# Designing a minibinder against flavodoxin

The starting design was a helical minibinder of 94 residues, modelled against flavodoxin, a small electron-transfer protein, from Gammaproteobacteria.

Target sequence: MLKIIFGTESGNAEMAAEDMATALNDSGITATAVAMDTYDVAEIANEEHIILMTSTYGEGELPMTAAPFYESLKASSPDLKGVKFSAFGLGDSTYETYNQAIKSLINLMQDLGAKQVGEPGFHDAALPYAVSDMAVCWASRQFIIAN

Starting binder: MSEKEKELMRLMEQTKEALKKLRELMKPLKDDEISVGYFNQLQRFFAWIQRKIKEGDPIEPLLKSAKNALHMMKKFEVYLKELIKEKRARGEIN

Predicted structure:
């Protein structure tokens, strides 16, 4: 089971995570999208491989659904040795804090011992590219084509 | 109906009208893969919000989603108008 744990403020990351889960399931990889604010952080040390997906809000802040996840993870500081993760960020390159939210999550996961697998994916709202297409294409390269 | 629910319905109507304008602008751009893909995403996002409203999702996140959808559509309208102007100047479309 591949969990896509998403943070969103305006719904785009949620829709993209749902579309990514659909694409992975259609290819034979069992996947589900889970909101960061409903995910039980106590289970994260038991995960084999997760996808972290979040938008960046305001001045590089985590969106509303991601902030509780980040704070809970930081406070409990579980040992994530043996946990693998891949990361996809939604941002806007017209801001100096472009994709800072996903970068903050990457840093926290690595500080806790998790191993990032593959290159991070990014979507840029300053360009007219569909977020779901970018997310699905990235996931396909990471999980369907590469293996 | 609460004031926030009335606001959401008004935003969804505005977004629906924005999609109608975008559909007209897309007519000369059928071969522009980037624009077609992005337009398709905007239609899907609108439908996604409609589904969440029907499912009874909380109003505050839905207001944020509807405002974002309208913003994305108006921004894309500006982009498409400029793209059409450029393509006409180059003789690529009528």
């Amino acid at each position: 089971m591949l969990k896509i744990i998403f943070g969103t403020e305006s719904g785009n990351a949620e829709m993209a995570a749902e579309d990514m889960a659909t694409a992975l399931n259609d290819s034979g990889i069992t996947a589900t999208a889970v909101a960061m604010d409903t995910y039980d952080v106590a289970e994260i040390a038991n995960e084999e491989h997760i996808i972290l997906m979040t938008s960046t809000y305001g001045e590089g802040e985590l969106p509303m659904t991601a902030a509780p996840f980040y704070e809970s993870l930081k406070a409990s500081s579980p040992d994530l040795k043996g946990v693998k993760f891949s990361a996809f960020g939604l941002g806007d390159s017209t801001y100096e804090t472009y994709n800072q939210a996903i970068k903050s999550l990457i840093n926290l996961m690595q500080d806790l011992g998790a191993k990032q697998v593959g290159e991070p994916g990014f979507h840029d709202a300053a360009l007219p590219y569909a977020v779901s297409d970018m997310a699905v294409c990235w996931a396909s390269r990471q999980f369907i084509i590469a293996n | 109906m609460s004031e926030k629910e009335k606001e959401l319905m008004r935003l969804m109507e505005q977004t629906k009208e924005a999609l109608k304008k975008l559909r007209e602008l897309m007519k000369p751009l059928k071969d522009d893969e980037i624009s077609v893909g992005y337009f398709n995403q905007l239609q899907r996002f609108f439908a996604w919000i409609q589904r969440k409203i029907k499912e009874g999702d909380p109003i505050e996140p839905l207001l944020k989603s509807a405002k974002n959808a309208l913003h994305m559509m108006k921004k894309f309208e500006v982009y498409l108008k400029e793209l059409i102007k450029e393509k006409r100047a180059r003789g690529e479309i009528n």

The binder sat on the target through two helices. On helix 2, Ile34, Tyr38 and Gln41 lay along the target's Pro128 to Val131, while Phe45 and Trp48 covered the region from Gly11 to Met15, and Arg51 and Lys52 paired with Glu18. Helix 3 ran past the target's loop from Glu9 to Ser10 and reached Asn12 and Pro128.

Every structure and every effect of a mutation described here was computed, not measured. Each step mutated the best design so far, called the incumbent, and was compared with it.

## Helix 2 and the acidic patch

Step 1 combined Gln41→Tyr and Trp48→Thr. Gln41 had touched the target's Ala130 and Val131, hydrogen bonding to the Val131 backbone; Trp48 had covered Gly11, Glu14 and Met15 and hydrogen bonded to Glu18. The predicted effect on affinity was strongly detrimental. No reliable binding arrangement emerged, and with two well-connected residues replaced, neither could be singled out.

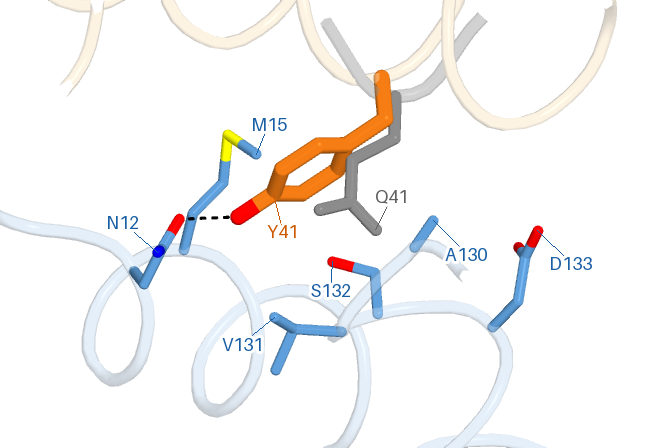
Gln41→Tyr near the target's Met15, Ala130 and Val131, with the old side chain gray, the new one orange and target residues blue. Here and below, any dashes link polar atoms that lie close in one sampled model; some don't hold up in repeat predictions, and the text doesn't count them.

Step 2, Lys52→Val, replaced a lysine that formed a salt bridge with the target's Glu18. With valine in the binder, predicted affinity fell sharply. The model could not place the variant with confidence, plausibly because a short, uncharged side chain offered the glutamate nothing.

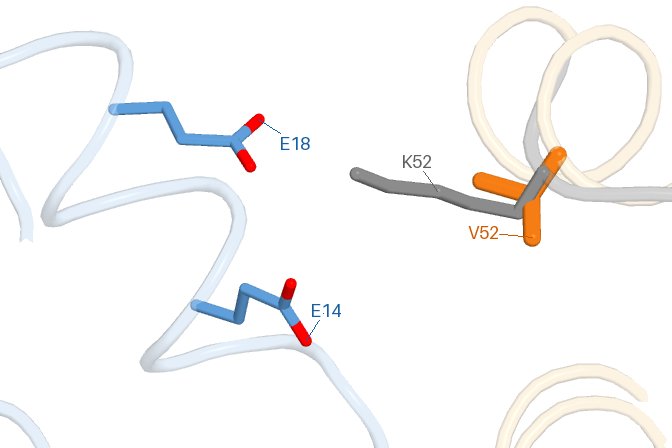
Lys52→Val, laid onto the earlier design's pose, beside the target's Glu14 and Glu18.

Step 3, Arg51→Tyr, changed the other salt-bridge partner of the target's Glu18. It produced much weaker predicted binding. Again the placement was uncertain, suggesting that an aromatic ring could not stand in for positive charge here.

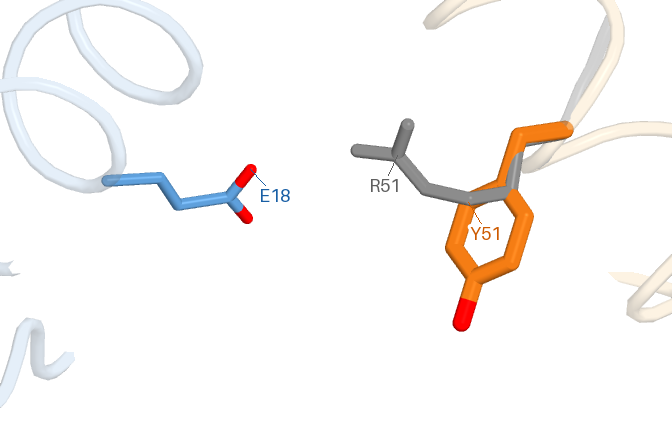
Arg51→Tyr, laid onto the earlier design's pose, beside the target's Glu18.

## Around the target's loops

Step 4 paired Asn68→Leu with Lys75→Arg. Asn68 had rested against the target's Ser10, and Lys75 had only grazed Asp92 and Ala125. For this pair, computed binding was lower. No dependable pose was found; leucine may have suited the polar loop poorly, but the arginine could also have been responsible.

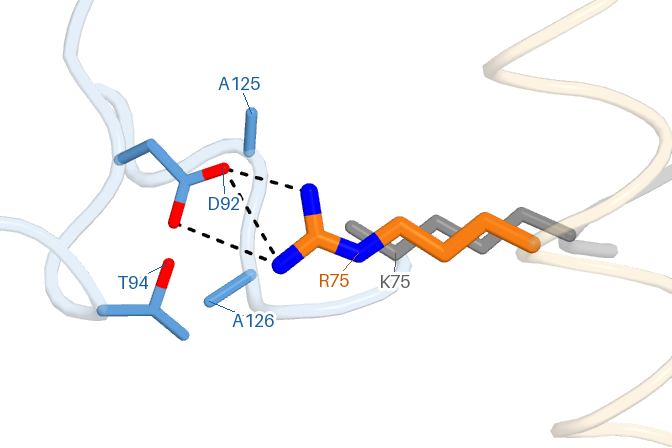
Lys75→Arg near the target's Asp92, Thr94, Ala125 and Ala126.

Step 5, Gly37→Arg, altered a helix 2 position that made only slight contact with the target's Ala130 and Asp133. The expected effect on affinity was beneficial, and this design became the incumbent. Arg37 formed a salt bridge with Asp133, and the binder's Phe76 settled against Pro128. The long, positive side chain probably helped by reaching a charge that glycine had left unpaired.

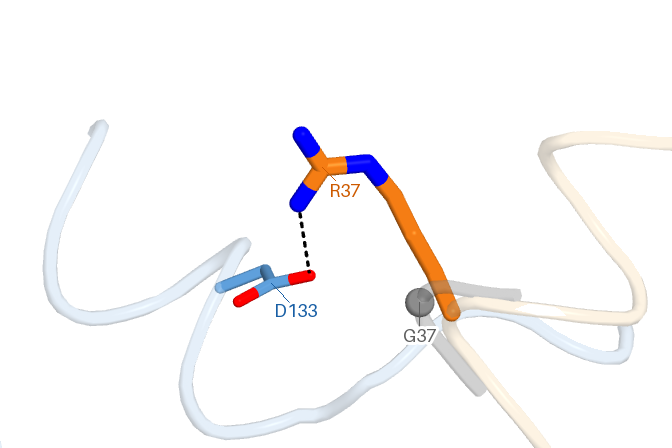
Gly37→Arg beside the target's Asp133.

Step 6 was Gln41→Ala. In the incumbent, Gln41 touched the target's Ala130 and hydrogen bonded to the backbone of Ser132. With alanine there, modelled affinity dropped steeply. The variant had no trustworthy pose, as might be expected if the backbone hydrogen bond, which a methyl group cannot make, was an anchor.

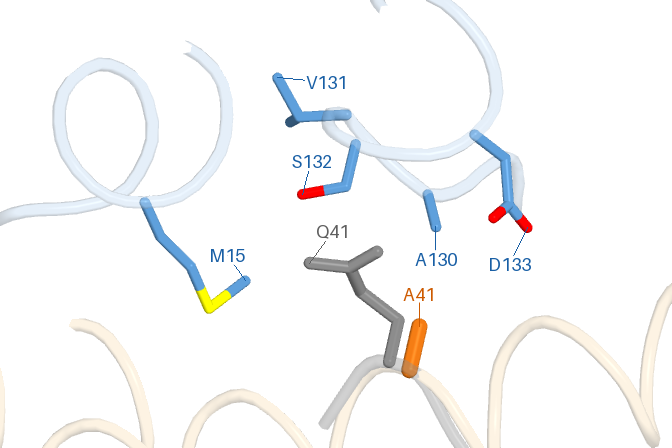
Gln41→Ala near the target's Ala130, Val131 and Ser132.

## The binder's flank at Glu9 and Ser10

Step 7 introduced Lys64→Pro and Asn68→Phe. Lys64 had formed a salt bridge with the target's Glu9, and Asn68 had touched Ser10. Together they gave weaker predicted binding. Pro64 scarcely reached Glu9 or Ser10, while Phe68 lay against Ser10 and Asn12. The binder also lost its Lys52 bridge to Glu18 and its Met72 contact with Asn12, so several explanations were possible.

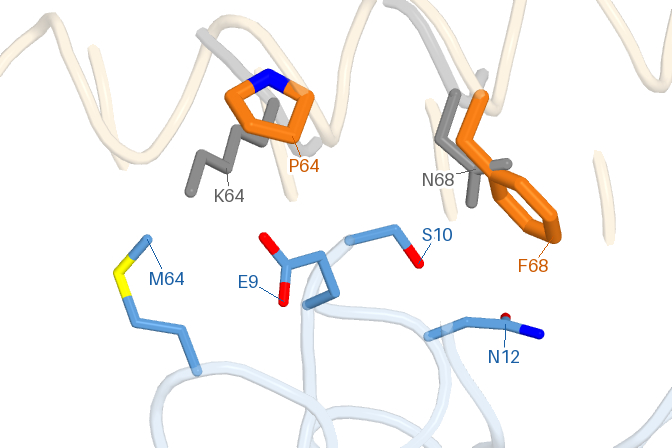
Asn68→Phe and Lys64→Pro near the target's Glu9, Ser10, Asn12 and Met64.

Step 8 joined Lys52→Asn with Asn68→Tyr. Lys52 was by now bridging both Glu14 and Glu18 of the target, and Asn68 still lay on Ser10. For this variant, predicted binding was far lower. No convincing complex formed. Removing the charge at 52 would fit step 2, although the tyrosine's share was unknown.

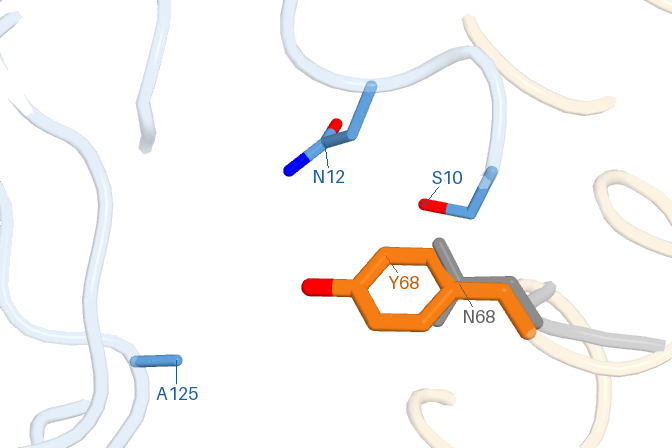
Asn68→Tyr near the target's Ser10, Asn12 and Ala125.

Step 9 made Lys64→Pro alone, again replacing the partner of the target's Glu9. The computed effect on affinity was detrimental. Proline hardly touched the loop, and a new hydrogen bond from the binder's Asn68 to Ser10 did not compensate. The lost salt bridge, perhaps with proline's strain on a helix, was the likely cause and could also have accounted for step 7.

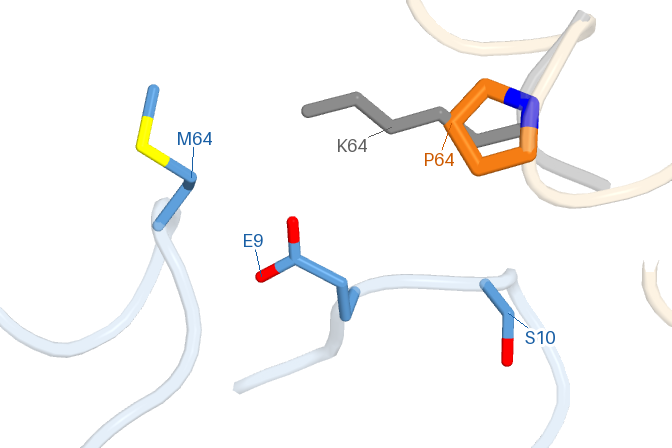
Lys64→Pro near the target's Glu9, Ser10 and Met64.

## The target's exposed backbone

Step 10 combined Gln41→Glu and Ser65→Asn. Gln41 had touched the target's Ala130 and bonded to the Ser132 backbone; Ser65 had bonded to the Ser10 backbone. With both mutations in the binder, predicted affinity rose, giving a new incumbent. Glu41 contacted Met15, Ala130 and Val131 and hydrogen bonded to the backbones of both Val131 and Ser132. Asn65 bonded to the Gly11 backbone, and Asn68 gained bonds to the Ser10 backbone and Asn12. Meanwhile Phe45 left Asn12, and Lys52 let go of Glu18. A carboxylate suits the free backbone NH groups at the start of a helix, which might explain the gain, but neither mutation was tested alone.

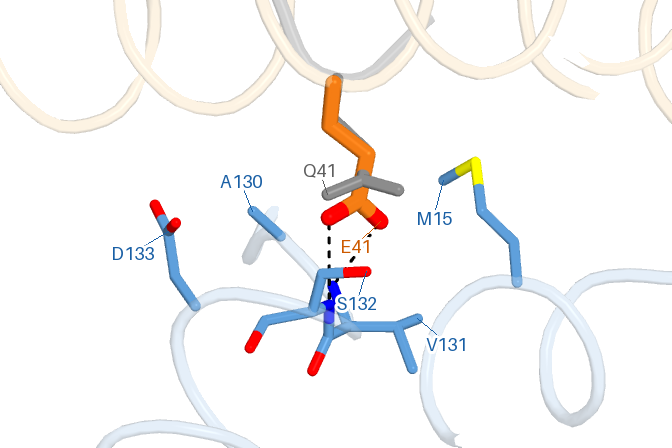
Gln41→Glu near the target's Met15, Ala130, Val131 and Ser132.

Step 11 paired the reversal Asn65→Ser with Lys75→Ser. Asn65 had hydrogen bonded to the target's backbone at Gly11, and Lys75 at Ala125. The pair produced far weaker modelled binding. Ser65 returned to the Ser10 backbone, Ser75 made no lasting contact, and Asn68 lost its backbone bond. The Phe45 contact with Asn12 and the Lys52 bridge to Glu18 came back without rescuing the design. Shortening either side chain may have loosened helix 3.

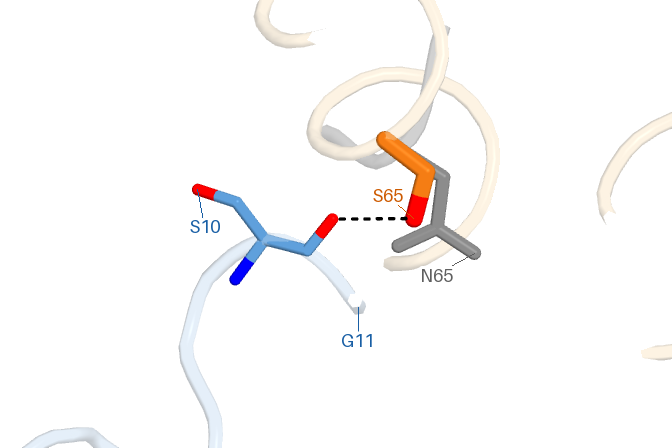
Asn65→Ser beside the target's Ser10 and Gly11.

## The surface around Gly11 and Met15

Step 12, Trp48→Leu, replaced the ring that covered the target's Gly11, Glu14 and Met15 and hydrogen bonded to Glu18. For leucine, expected binding was much lower. It retained only Gly11 and Met15. The binder's Arg44 moved onto Met15, Phe45 traded Met15 for Asn12, and Asn68 came away from Ser10. Hydrophobicity alone apparently could not replace tryptophan's breadth and ring NH.

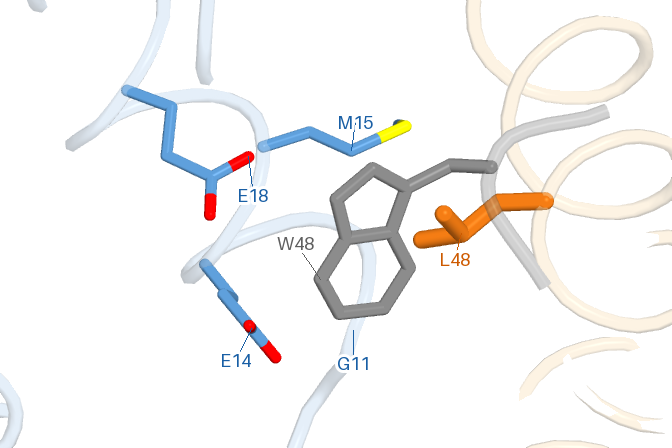
Trp48→Leu near the target's Gly11, Glu14, Met15 and Glu18.

Step 13, Phe45→Ile, changed the neighbouring ring, which lay on the target's Gly11 and Met15. The predicted effect on affinity was severely detrimental. The binder's position became uncertain. Glycine leaves a flat patch of backbone exposed, which a ring probably covered better than a branched side chain could.

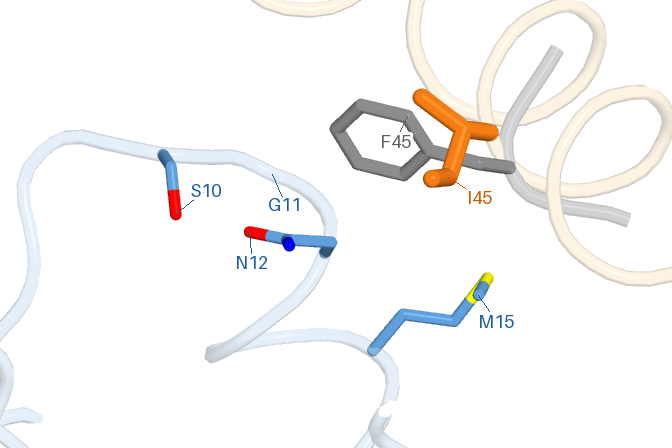
Phe45→Ile near the target's Ser10, Gly11, Asn12 and Met15.

## From Pro128 to Asp133

Step 14 made Arg37→Glu and Tyr38→Leu. Arg37 had paired with the target's Asp133, and Tyr38 had lain against Pro128 and Tyr129. With these in the binder, computed affinity fell a long way. No pose was well supported; charge repulsion, lost aromatic packing or both could have been the cause.

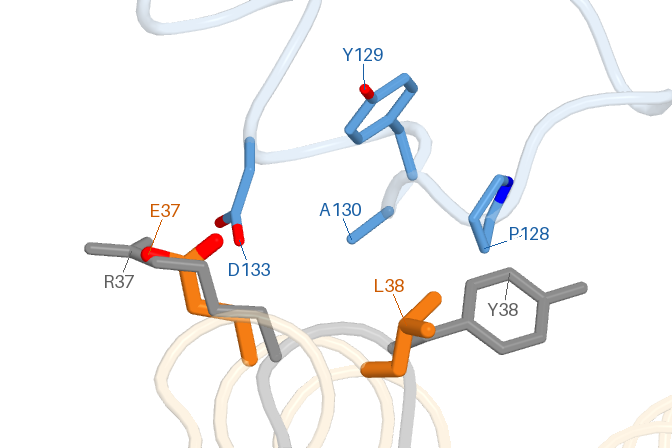
Tyr38→Leu and Arg37→Glu near the target's Pro128, Tyr129, Ala130 and Asp133.

Step 15, Arg37→Asp, changed only the partner of the target's Asp133. It yielded much weaker predicted binding. Two negative charges now sat close together, Asn68 lost hold of Ser10, and Lys52 switched from Glu14 to Glu18, though Phe45 regained Asn12. Together with step 5, this argued that positive charge was what position 37 needed.

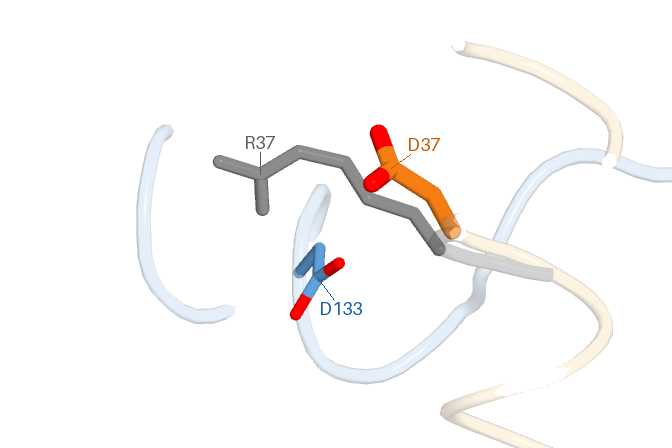
Arg37→Asp beside the target's Asp133.

## The helix from Asn12 to Glu18

Step 16, Trp48→Glu, returned to the residue spanning the target's Gly11, Glu14, Met15 and Glu18. For glutamate, modelled binding was far lower. The complex could not be confidently predicted. Like leucine, glutamate lacked the broad ring, and it would also have put negative charge beside two target glutamates.

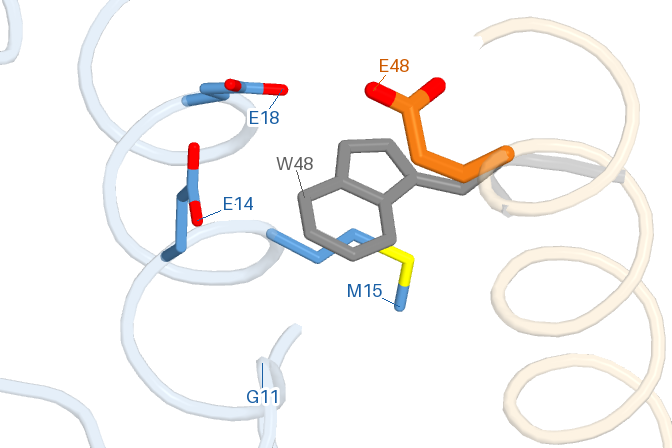
Trp48→Glu, laid onto the earlier design's pose, near the target's Gly11, Glu14, Met15 and Glu18.

Step 17, Met72→Arg, replaced a helix 3 residue resting on the target's Asn12. The predicted effect on affinity was favorable, and the variant became the incumbent. Arg72 kept that packing and added a hydrogen bond to Asn12, although Asn65 lost its bond to Gly11. Arginine probably offered the polar asparagine a better partner while preserving methionine's reach.

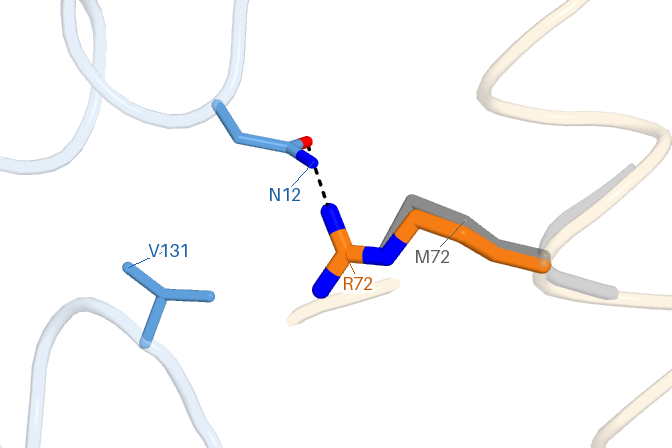
Met72→Arg near the target's Asn12 and Val131.

## The rim near Tyr129

Step 18 combined Ile34→Gln and Ile84→Arg. Ile34 had touched the target's Tyr129, whereas Ile84 had no persistent target contact. With this pair in the binder, predicted affinity held about level, and the incumbent stayed. Gln34 still touched Tyr129 and Arg84 remained clear of the target, suggesting that both positions were tolerant.

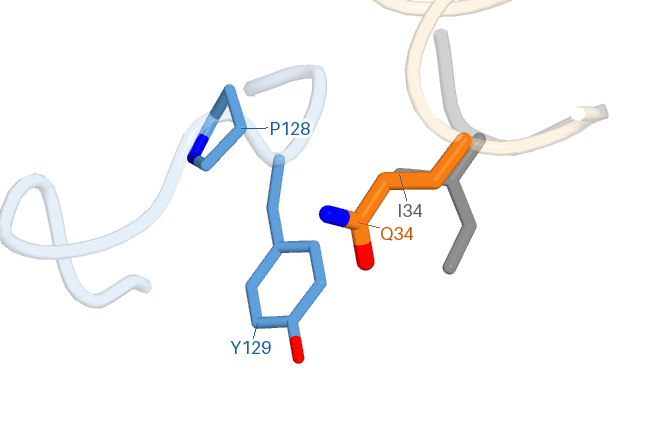
Ile34→Gln beside the target's Pro128 and Tyr129.

## What the target wants

The best design came from step 17 and carried Gly37→Arg, Gln41→Glu, Ser65→Asn and Met72→Arg. Its interface was confidently modelled, and its predicted binding was far stronger than that of the start.

Final binder: MSEKEKELMRLMEQTKEALKKLRELMKPLKDDEISVRYFNELQRFFAWIQRKIKEGDPIEPLLKNAKNALHRMKKFEVYLKELIKEKRARGEIN

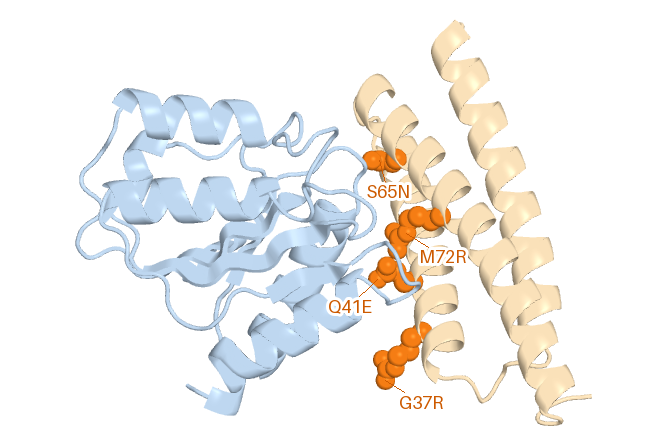
The final complex, with the target pale blue, the binder pale orange and the side chains that differ from the start as orange spheres.

The predictions favored an aromatic core, with the binder's Phe45 and Trp48 over the target's Gly11 and Met15 and the tryptophan also bonding to Glu18. Tyr38, Phe76 and Tyr79 surrounded the target's Pro128, though none was tested alone.

Around that core they favored positive side chains facing the target's acids: Arg37 at Asp133, Lys52 at Glu14 and Lys64 at Glu9. Arg44 also paired with Asp19 in the final model. Arg51 mattered in the starting design, although its bridge to Glu18 was absent at the end.

Polar sites were best served by hydrogen-bonding partners: Glu41 at the target's Val131 and Ser132 backbone, Arg72 at Asn12 and, less certainly, Asn68 at Ser10 and Asn12 and Lys75 at Ala125. Asn65 was retained, but its own contribution was unresolved.

The predictions counted against smaller replacements for the rings at 45 and 48, negative charge at 37 or 48, alanine at 41, proline at 64, and uncharged residues at 51 or 52.